# Tuning a minibinder against a leucine-rich repeat protein

Our target is a leucine-rich repeat domain protein from Strongyloidea, a group of nematodes, and the sequence we use may be just one domain of it. The site is a patch of loops and short helical stretches, where aromatic and polar side chains lie alongside charged ones.

Here is the target: MFQLNIASNRLESLRNDIFAGLSELSTLRVSNNSIETLEPAAFADLALGDVDLSHNRLTEVPLAIGRLFKLKKVDLSHNKIKKLHQFIFNKIAHLHTIDLSHNELPSVSPYVFSDCAYLTTLNLSHNHISQLFHDSLAKCPLLKRIDLSDNRLGSLADALSQASAVRRLDVSRNRLELLQWEELPPRLEHLVADSNVITLLGAAIKSKFVIFAF

And here is our starting minibinder, 74 residues long: MDPKEFKSKEEYVESVIDNFNVSLEVLNEMLQETDKELENGEISEEEYKKKRKETLYKIKLLTDWFIEMMKKVL

A model of the two together, with the target as the first chain:
Amino acid sequence: MFQLNIASNRLESLRNDIFAGLSELSTLRVSNNSIETLEPAAFADLALGDVDLSHNRLTEVPLAIGRLFKLKKVDLSHNKIKKLHQFIFNKIAHLHTIDLSHNELPSVSPYVFSDCAYLTTLNLSHNHISQLFHDSLAKCPLLKRIDLSDNRLGSLADALSQASAVRRLDVSRNRLELLQWEELPPRLEHLVADSNVITLLGAAIKSKFVIFAF
Amino acid sequence: MDPKEFKSKEEYVESVIDNFNVSLEVLNEMLQETDKELENGEISEEEYKKKRKETLYKIKLLTDWFIEMMKKVL
Repeated sequence: MFQLNIASNRLESLRNDIFAGLSELSTLRVSNNSIETLEPAAFADLALGDVDLSHNRLTEVPLAIGRLFKLKKVDLSHNKIKKLHQFIFNKIAHLHTIDLSHNELPSVSPYVFSDCAYLTTLNLSHNHISQLFHDSLAKCPLLKRIDLSDNRLGSLADALSQASAVRRLDVSRNRLELLQWEELPPRLEHLVADSNVITLLGAAIKSKFVIFAF
Repeated sequence: MDPKEFKSKEEYVESVIDNFNVSLEVLNEMLQETDKELENGEISEEEYKKKRKETLYKIKLLTDWFIEMMKKVL
């Protein structure tokens, strides 16, 4: 069995060894259930590459996910995730796509995305994020797309300035008052920043425009 | 983590401690897996020393973060 689709059911938890014997399973779809808990060994001995846990009731990223070392894509969107443990993705060496949109995250701790060598797409839209930390995405050399739309960001600070591969950034529907080009990824091609409270655009030269912000 | 986003100092402290403990568990498991990789001949001794040093450095980063977060509530 290579794919299991049990989406749109009434599961409330996934206990340890629930998929025992499905060692060839590569794709798991458990979206649109009522899953609140995943026991740490729920995916024991599986080599999953694609997991869809969207539209459930998770309050954190389960340790069971962090142990899926062959995982390439994870969908955790439309849950109730309010915290991300640091290094939670660090054992997932080839993780390519993370969707954490439509959750309840207030911030992203600095080491959540450490050693993300293959990450290309990160969706953090529709959360409550008010703070990003210095260089939290600096070790994501292939990261090309970041969606931070529909959050509570007042500034980008220096969280994204070292994200050298990022080509597409969406920060629409935040609380940005000033857009400073040095805060942006240096090779950015597409910026969506509508529906903020921007009153001043900084110049490529920092000094005069930053000083005269009204 | 910002203490202002929590209902109480106690709730903030509990959240920081939980983050630290779970994060440390992940890093300790990485150390154990690296030991197994060497034992099983999957990596060289040079690769082992490098991976172990990197994980120990991450434990240091986590500890520094924990201290910083606890300072926010005195």

The binder presents two helices to the site. Helix 1 runs past the target's His85, Gln86 and Phe87, and its acidic residues meet the target's Arg67, Lys83 and Lys91. Helix 2 also reaches Phe87, along with the target's Pro110 and Tyr111.

Nothing here is measured in a lab: the structures are predicted, and every effect is judged by computation. Each mutant is built on the best design so far, which we call the current lead, and is compared with it.

## L74A

We begin with L74A, at the binder's C-terminus, and predicted affinity stays about level. Neither leucine nor alanine makes lasting contact with the target from this loop position, so there seems little to gain or lose. The starting design remains the current lead.

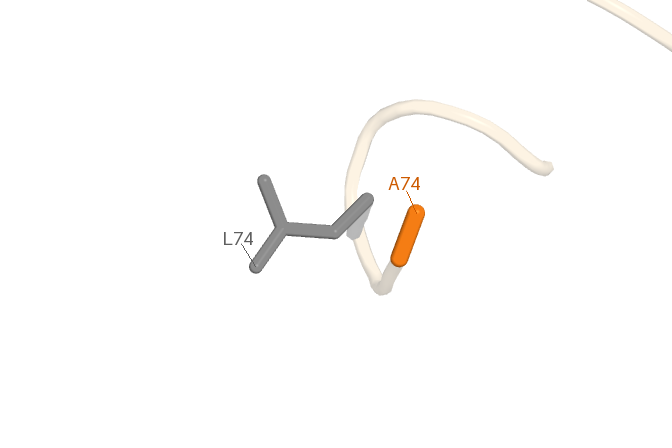
L74A, with the old side chain in gray and the new in orange; target residues, blue in these close-ups, are too distant to appear here. Each close-up shows one of several predicted models, with close polar atoms joined by dashes; the description keeps to bonds found in a majority of the models.

## V16A

V16A, in helix 1, outperforms the starting design in silico. Neither side chain steadily touches the target, but nearby contacts shift. Binder Asn19 gains a hydrogen bond to the backbone of target Gln86, binder Leu62 settles against that same glutamine, and binder Val26 leaves target Phe87.

Alanine suits a helix better than branched valine does, so the benefit may come indirectly, through how the helix sits. This mutant becomes the current lead.

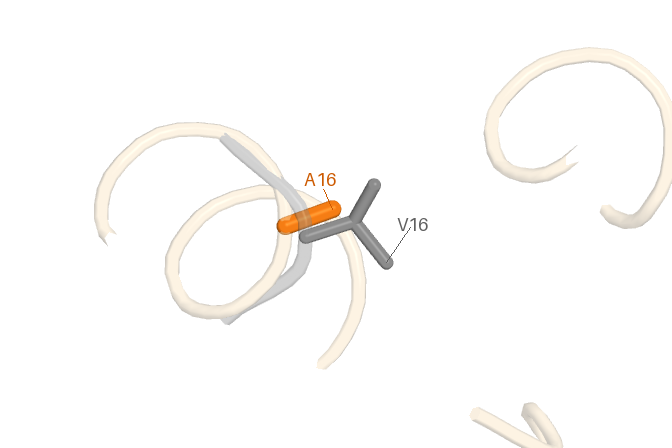
V16A, with no target residue near enough to draw.

## E29M and L61A

With E29M and L61A together, predicted affinity falls sharply. In helix 1, Glu29 forms salt bridges with target Arg67 and Lys91, whereas uncharged methionine only leans against Arg67. In helix 2, Ala61 still meets target Tyr111, as leucine does.

Binder Val26 picks up target Phe87 and Ile88, but binder Asp18 and Asn19 both let go of target His85. The lost charge pairing is a plausible cause, although we cannot separate the two mutations. We keep neither.

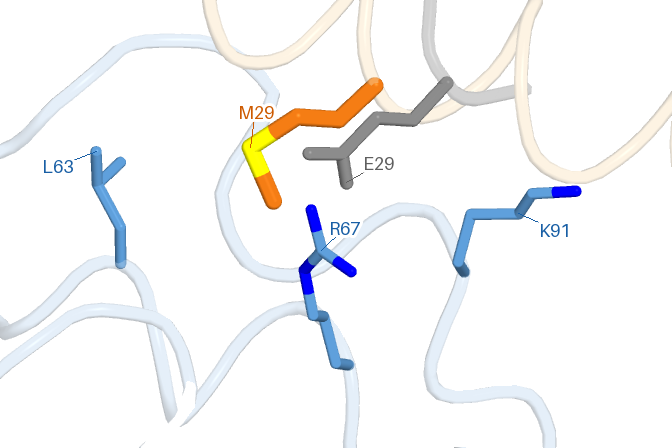
E29M beside target Leu63, Arg67 and Lys91.

## D18Y and V26M

The helix 1 pair D18Y and V26M ranks far lower than the current lead. Binder Asp18 makes a salt bridge with target Lys83 and a hydrogen bond with His85, though it sits close to the target's negatively charged Glu60. Tyrosine lies against these residues and hydrogen-bonds to Glu60, but forfeits the salt bridge.

Meanwhile, binder Met26 trades valine's contact with target Lys91 for Leu63, Gly66 and Ile88, and binder Glu25 loses its bridge to target Arg67. The added packing may be a poor exchange for those charge pairs, and we set the mutant aside.

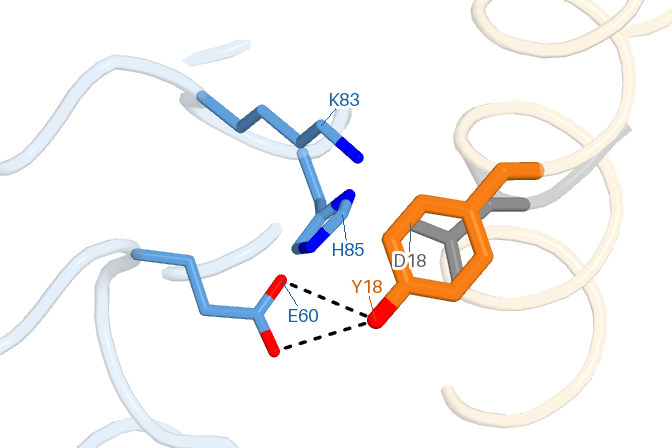
D18Y among target Glu60, Lys83 and His85.

## S23A and K72L

Combining S23A with K72L is predicted to boost binding. In helix 1, Ser23 rests against target Gln86 and hydrogen-bonds to its backbone, and alanine keeps only the packing. Position 72, in helix 2, has no lasting target contact either way. Elsewhere, binder Leu62 gains contact with target Phe87.

Perhaps a small, helix-favoring side chain is worth more here than the hydrogen bond, but either mutation could be responsible. Both go into the current lead.

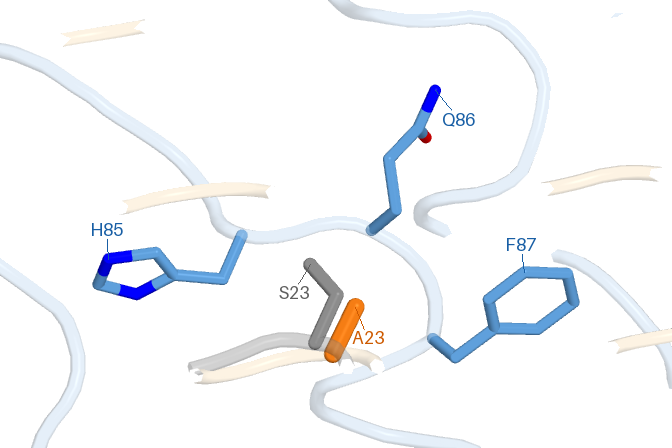
S23A next to target His85, Gln86 and Phe87.

## A23R and L62Y

The mutant carrying A23R and L62Y underperforms badly in silico. In the current lead, binder Ala23 and Leu62 approach target Gln86 from different helices, and Leu62 also touches Phe87. The mutant cannot be placed reliably on the target, so we have no new contacts to read. Both replacements are larger, which makes crowding a reasonable guess. The current lead stands.

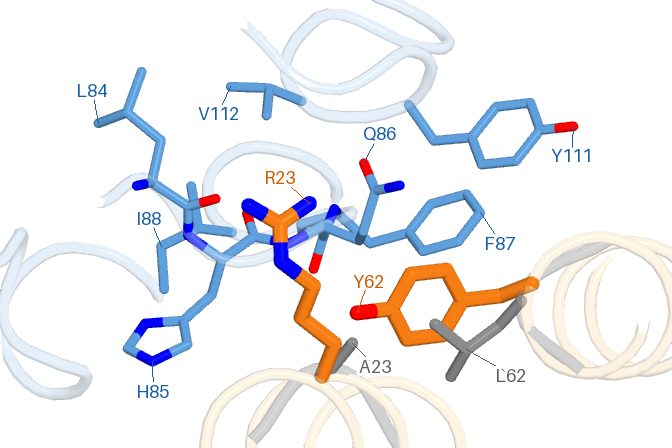
A23R and L62Y laid onto the earlier design's pose, with target residues including Gln86, Phe87 and Tyr111.

## E25I and E33D

Predicted affinity rises when E25I and E33D enter helix 1. Binder Glu25 lies against target Leu63 and forms a salt bridge with Arg67, while isoleucine merely grazes them. Binder Asp33 preserves glutamate's salt bridge to target Lys91 with a shorter side chain.

So the design improves while giving up a salt bridge, and the contacts do not explain why. We carry both mutations forward in the current lead.

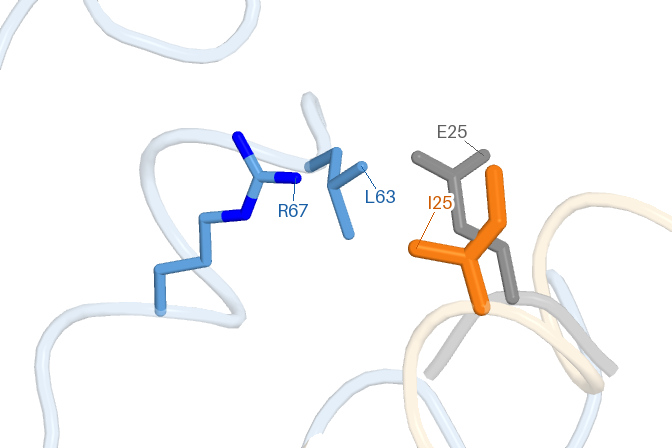
E25I near target Leu63 and Arg67.

## E5L and D18V

Together, E5L and D18V are expected to hurt binding. In the binder's N-terminal loop, Leu5 makes fuller contact with target Pro106 than glutamate does. Binder Val18, however, only brushes target His85, losing aspartate's hydrogen bond there and its salt bridge to Lys83.

Both mutants that replace Asp18 have now ranked lower. That suggests its polar contacts outweigh any repulsion from target Glu60, although each came with another mutation. Neither change is kept.

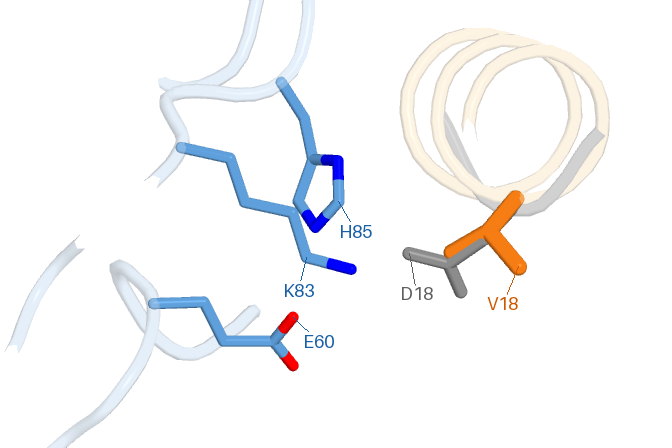
D18V with target Glu60, Lys83 and His85.

## M1Q and L27Y

Now take M1Q with L27Y, a mutant that ranks much lower. The binder's N-terminal Met1 only skims target Phe133, whereas Leu27, in helix 1, sits against target Phe87. The prediction finds no dependable arrangement for the new complex. A bulkier, more polar tyrosine may fit poorly beside Phe87, but we cannot rule out an effect of M1Q. We stay with the current lead.

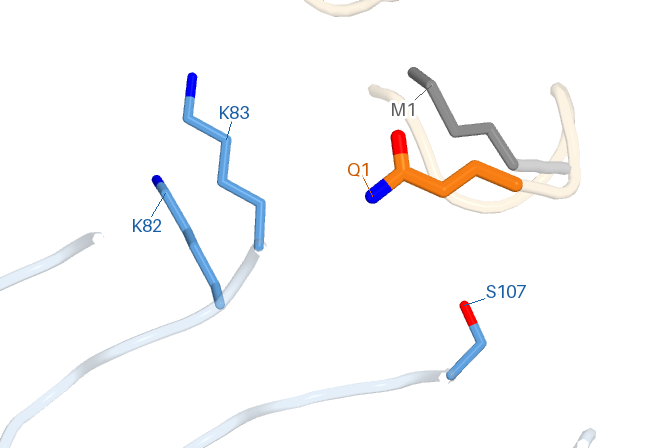
M1Q laid onto the earlier design's pose, with target Lys82, Lys83 and Ser107.

## I25V and L61M

I25V plus L61M leaves the ranking essentially unchanged. Binder Val25 touches target Leu63 and Arg67 as lightly as isoleucine does, and binder Met61 takes over leucine's contact with target Tyr111. Similar hydrophobic side chains appear to do similar jobs here, and the current lead stays as it is.

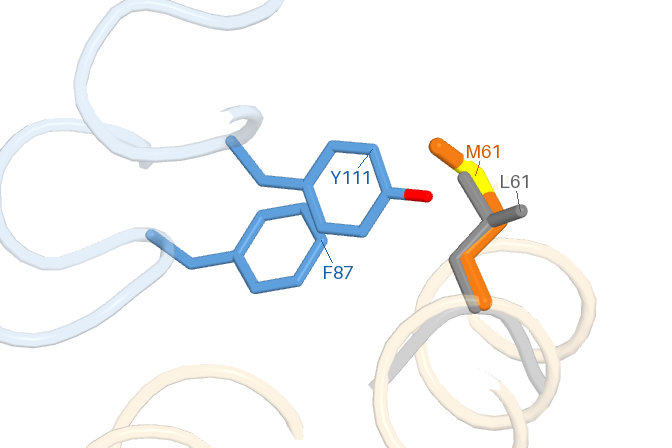
L61M beside target Phe87 and Tyr111.

## N19P and L61M

Pairing N19P with L61M is predicted to diminish binding greatly. Binder Asn19 normally nestles against target His85 and hydrogen-bonds to the backbone of Gln86, while binder Leu61 meets target Tyr111. The mutant's position on the target is too uncertain to interpret.

Since L61M was just tolerated alongside I25V, proline is the likelier cause. It lacks asparagine's side-chain amide, and also the backbone NH that helps hold a helix together. We discard this pair.

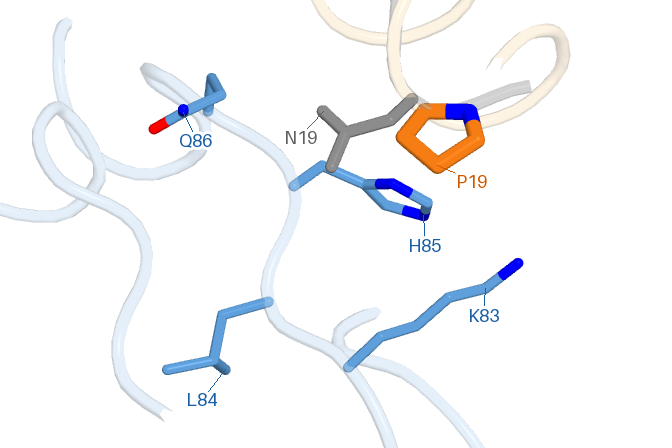
N19P with target Lys83, Leu84, His85 and Gln86.

## V26I and L62P

For V26I with L62P, predicted affinity falls steeply. Binder Ile26 reaches target Leu63, Phe87 and Ile88 instead of Lys91. Binder Pro62 retains leucine's contact with target Phe87 but not with Gln86.

The polar network shifts too. Binder Asp18 loses its hydrogen bond to target His85, and binder Asn19 bonds to His85 in place of the Gln86 backbone. Proline may distort helix 2 and reseat the binder, though its effect is not isolated. Neither mutation goes forward.

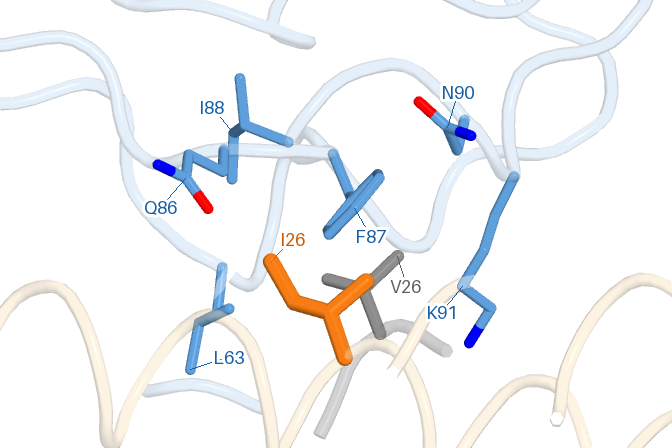
V26I amid target residues including Leu63, Phe87, Ile88 and Lys91.

## K71E

K71E reverses a charge late in helix 2 and performs about like the current lead in silico. Neither lysine nor glutamate engages the target steadily, which probably explains the indifference. We keep the lysine.

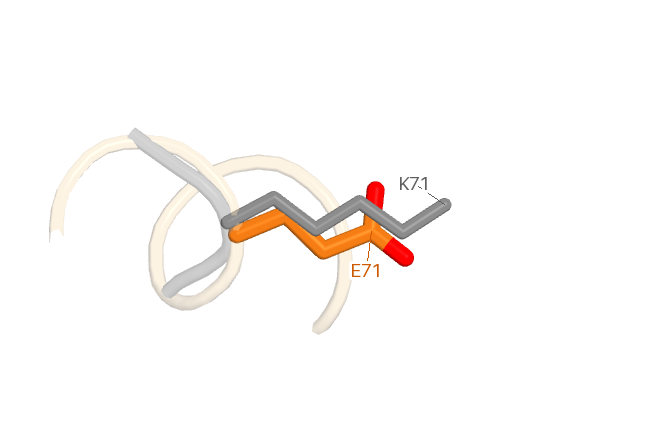
K71E, with no target residue within drawing distance.

## L61Y

On its own, L61Y underperforms the current lead in silico. Binder Leu61 contacts target Tyr111, and tyrosine keeps that contact while adding target Phe87. Touching more of the target is evidently no guarantee of a higher rank. The contacts alone do not explain the loss, but a rigid ring with a hydroxyl may fit less comfortably than leucine or flexible methionine. Leucine stays.

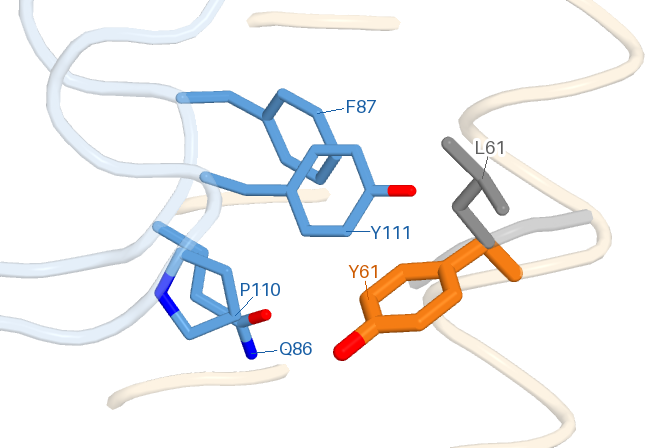
L61Y near target Gln86, Phe87, Pro110 and Tyr111.

## V22L and A23P

The neighboring mutations V22L and A23P are expected to hurt binding severely. Binder Val22 lies against target His85, and binder Ala23 against target Gln86. With both replaced, no trustworthy binding geometry emerges. Proline could disrupt helix 1, leucine could crowd His85, or both could happen. The current lead holds.

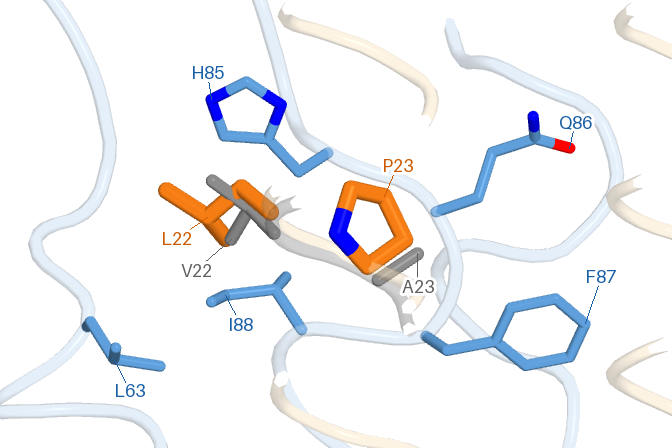
V22L and A23P with target Leu63, His85, Gln86, Phe87 and Ile88.

## K58S

With K58S, in helix 2, predicted affinity hardly moves. Binder Lys58 touches target Phe87 and forms a salt bridge with Asp115, and serine keeps only the Phe87 contact. That bridge appears dispensable, perhaps because water competes well for its charges. With no gain, we leave the lysine in place.

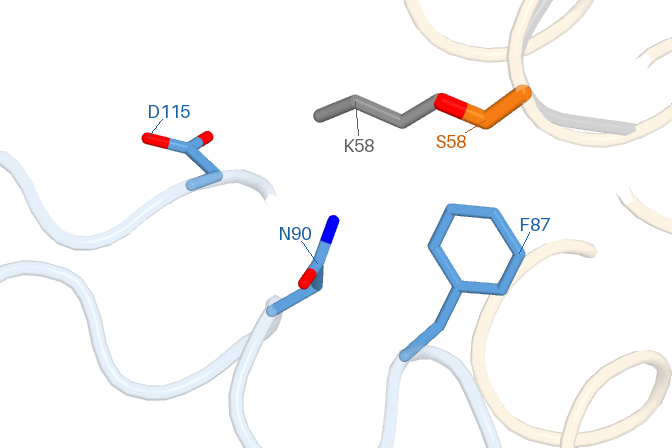
K58S beside target Phe87, Asn90 and Asp115.

## V16A, S23A, E25I, E33D and K72L together

The best design overall carries these five mutations, and it ranks far higher than the start, with a confidently predicted interface.

Here is its sequence: MDPKEFKSKEEYVESAIDNFNVALIVLNEMLQDTDKELENGEISEEEYKKKRKETLYKIKLLTDWFIEMMKLVL

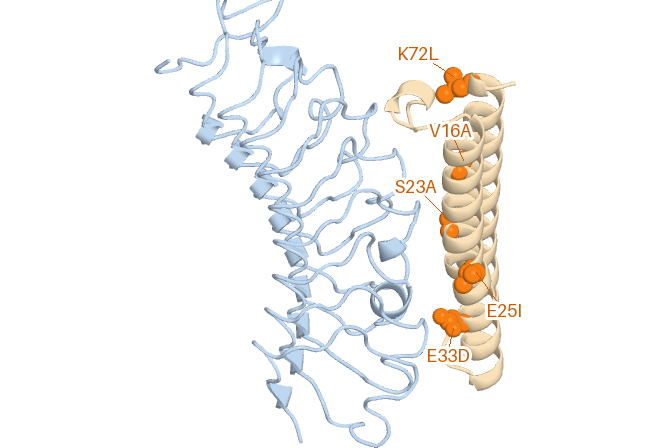
The whole final complex, with the target in pale blue, the binder in pale orange and the side chains that differ from the start as orange spheres.

So what does this target want? At the center, the predictions favor a close, largely hydrophobic fit. Binder Val22 meets target His85, and a small Ala23 sits against target Gln86. Binder Leu27 and Leu62 cover target Phe87, and binder Trp65, which we never vary, lies over target Gln86 and Pro110. Opposite target Tyr111, binder position 61 does better with leucine, or apparently methionine, than with tyrosine.

Around that center, the predictions favor particular polar partners: binder Asp18 for target Lys83 and His85, binder Asn19 for the target's Gln86 backbone, binder Glu29 for target Arg67 and Lys91, and an acid at binder position 33 for Lys91. Much of this is inferred from paired mutations. The salt bridges from binder positions 25 and 58 appear optional, while alanine at position 16 is favored even without direct contact.

As for what to avoid, the predictions argue against proline in the interface helices, bulky replacements facing target Gln86 and Phe87, and giving up the acids at binder positions 18 and 29 in exchange for uncharged side chains.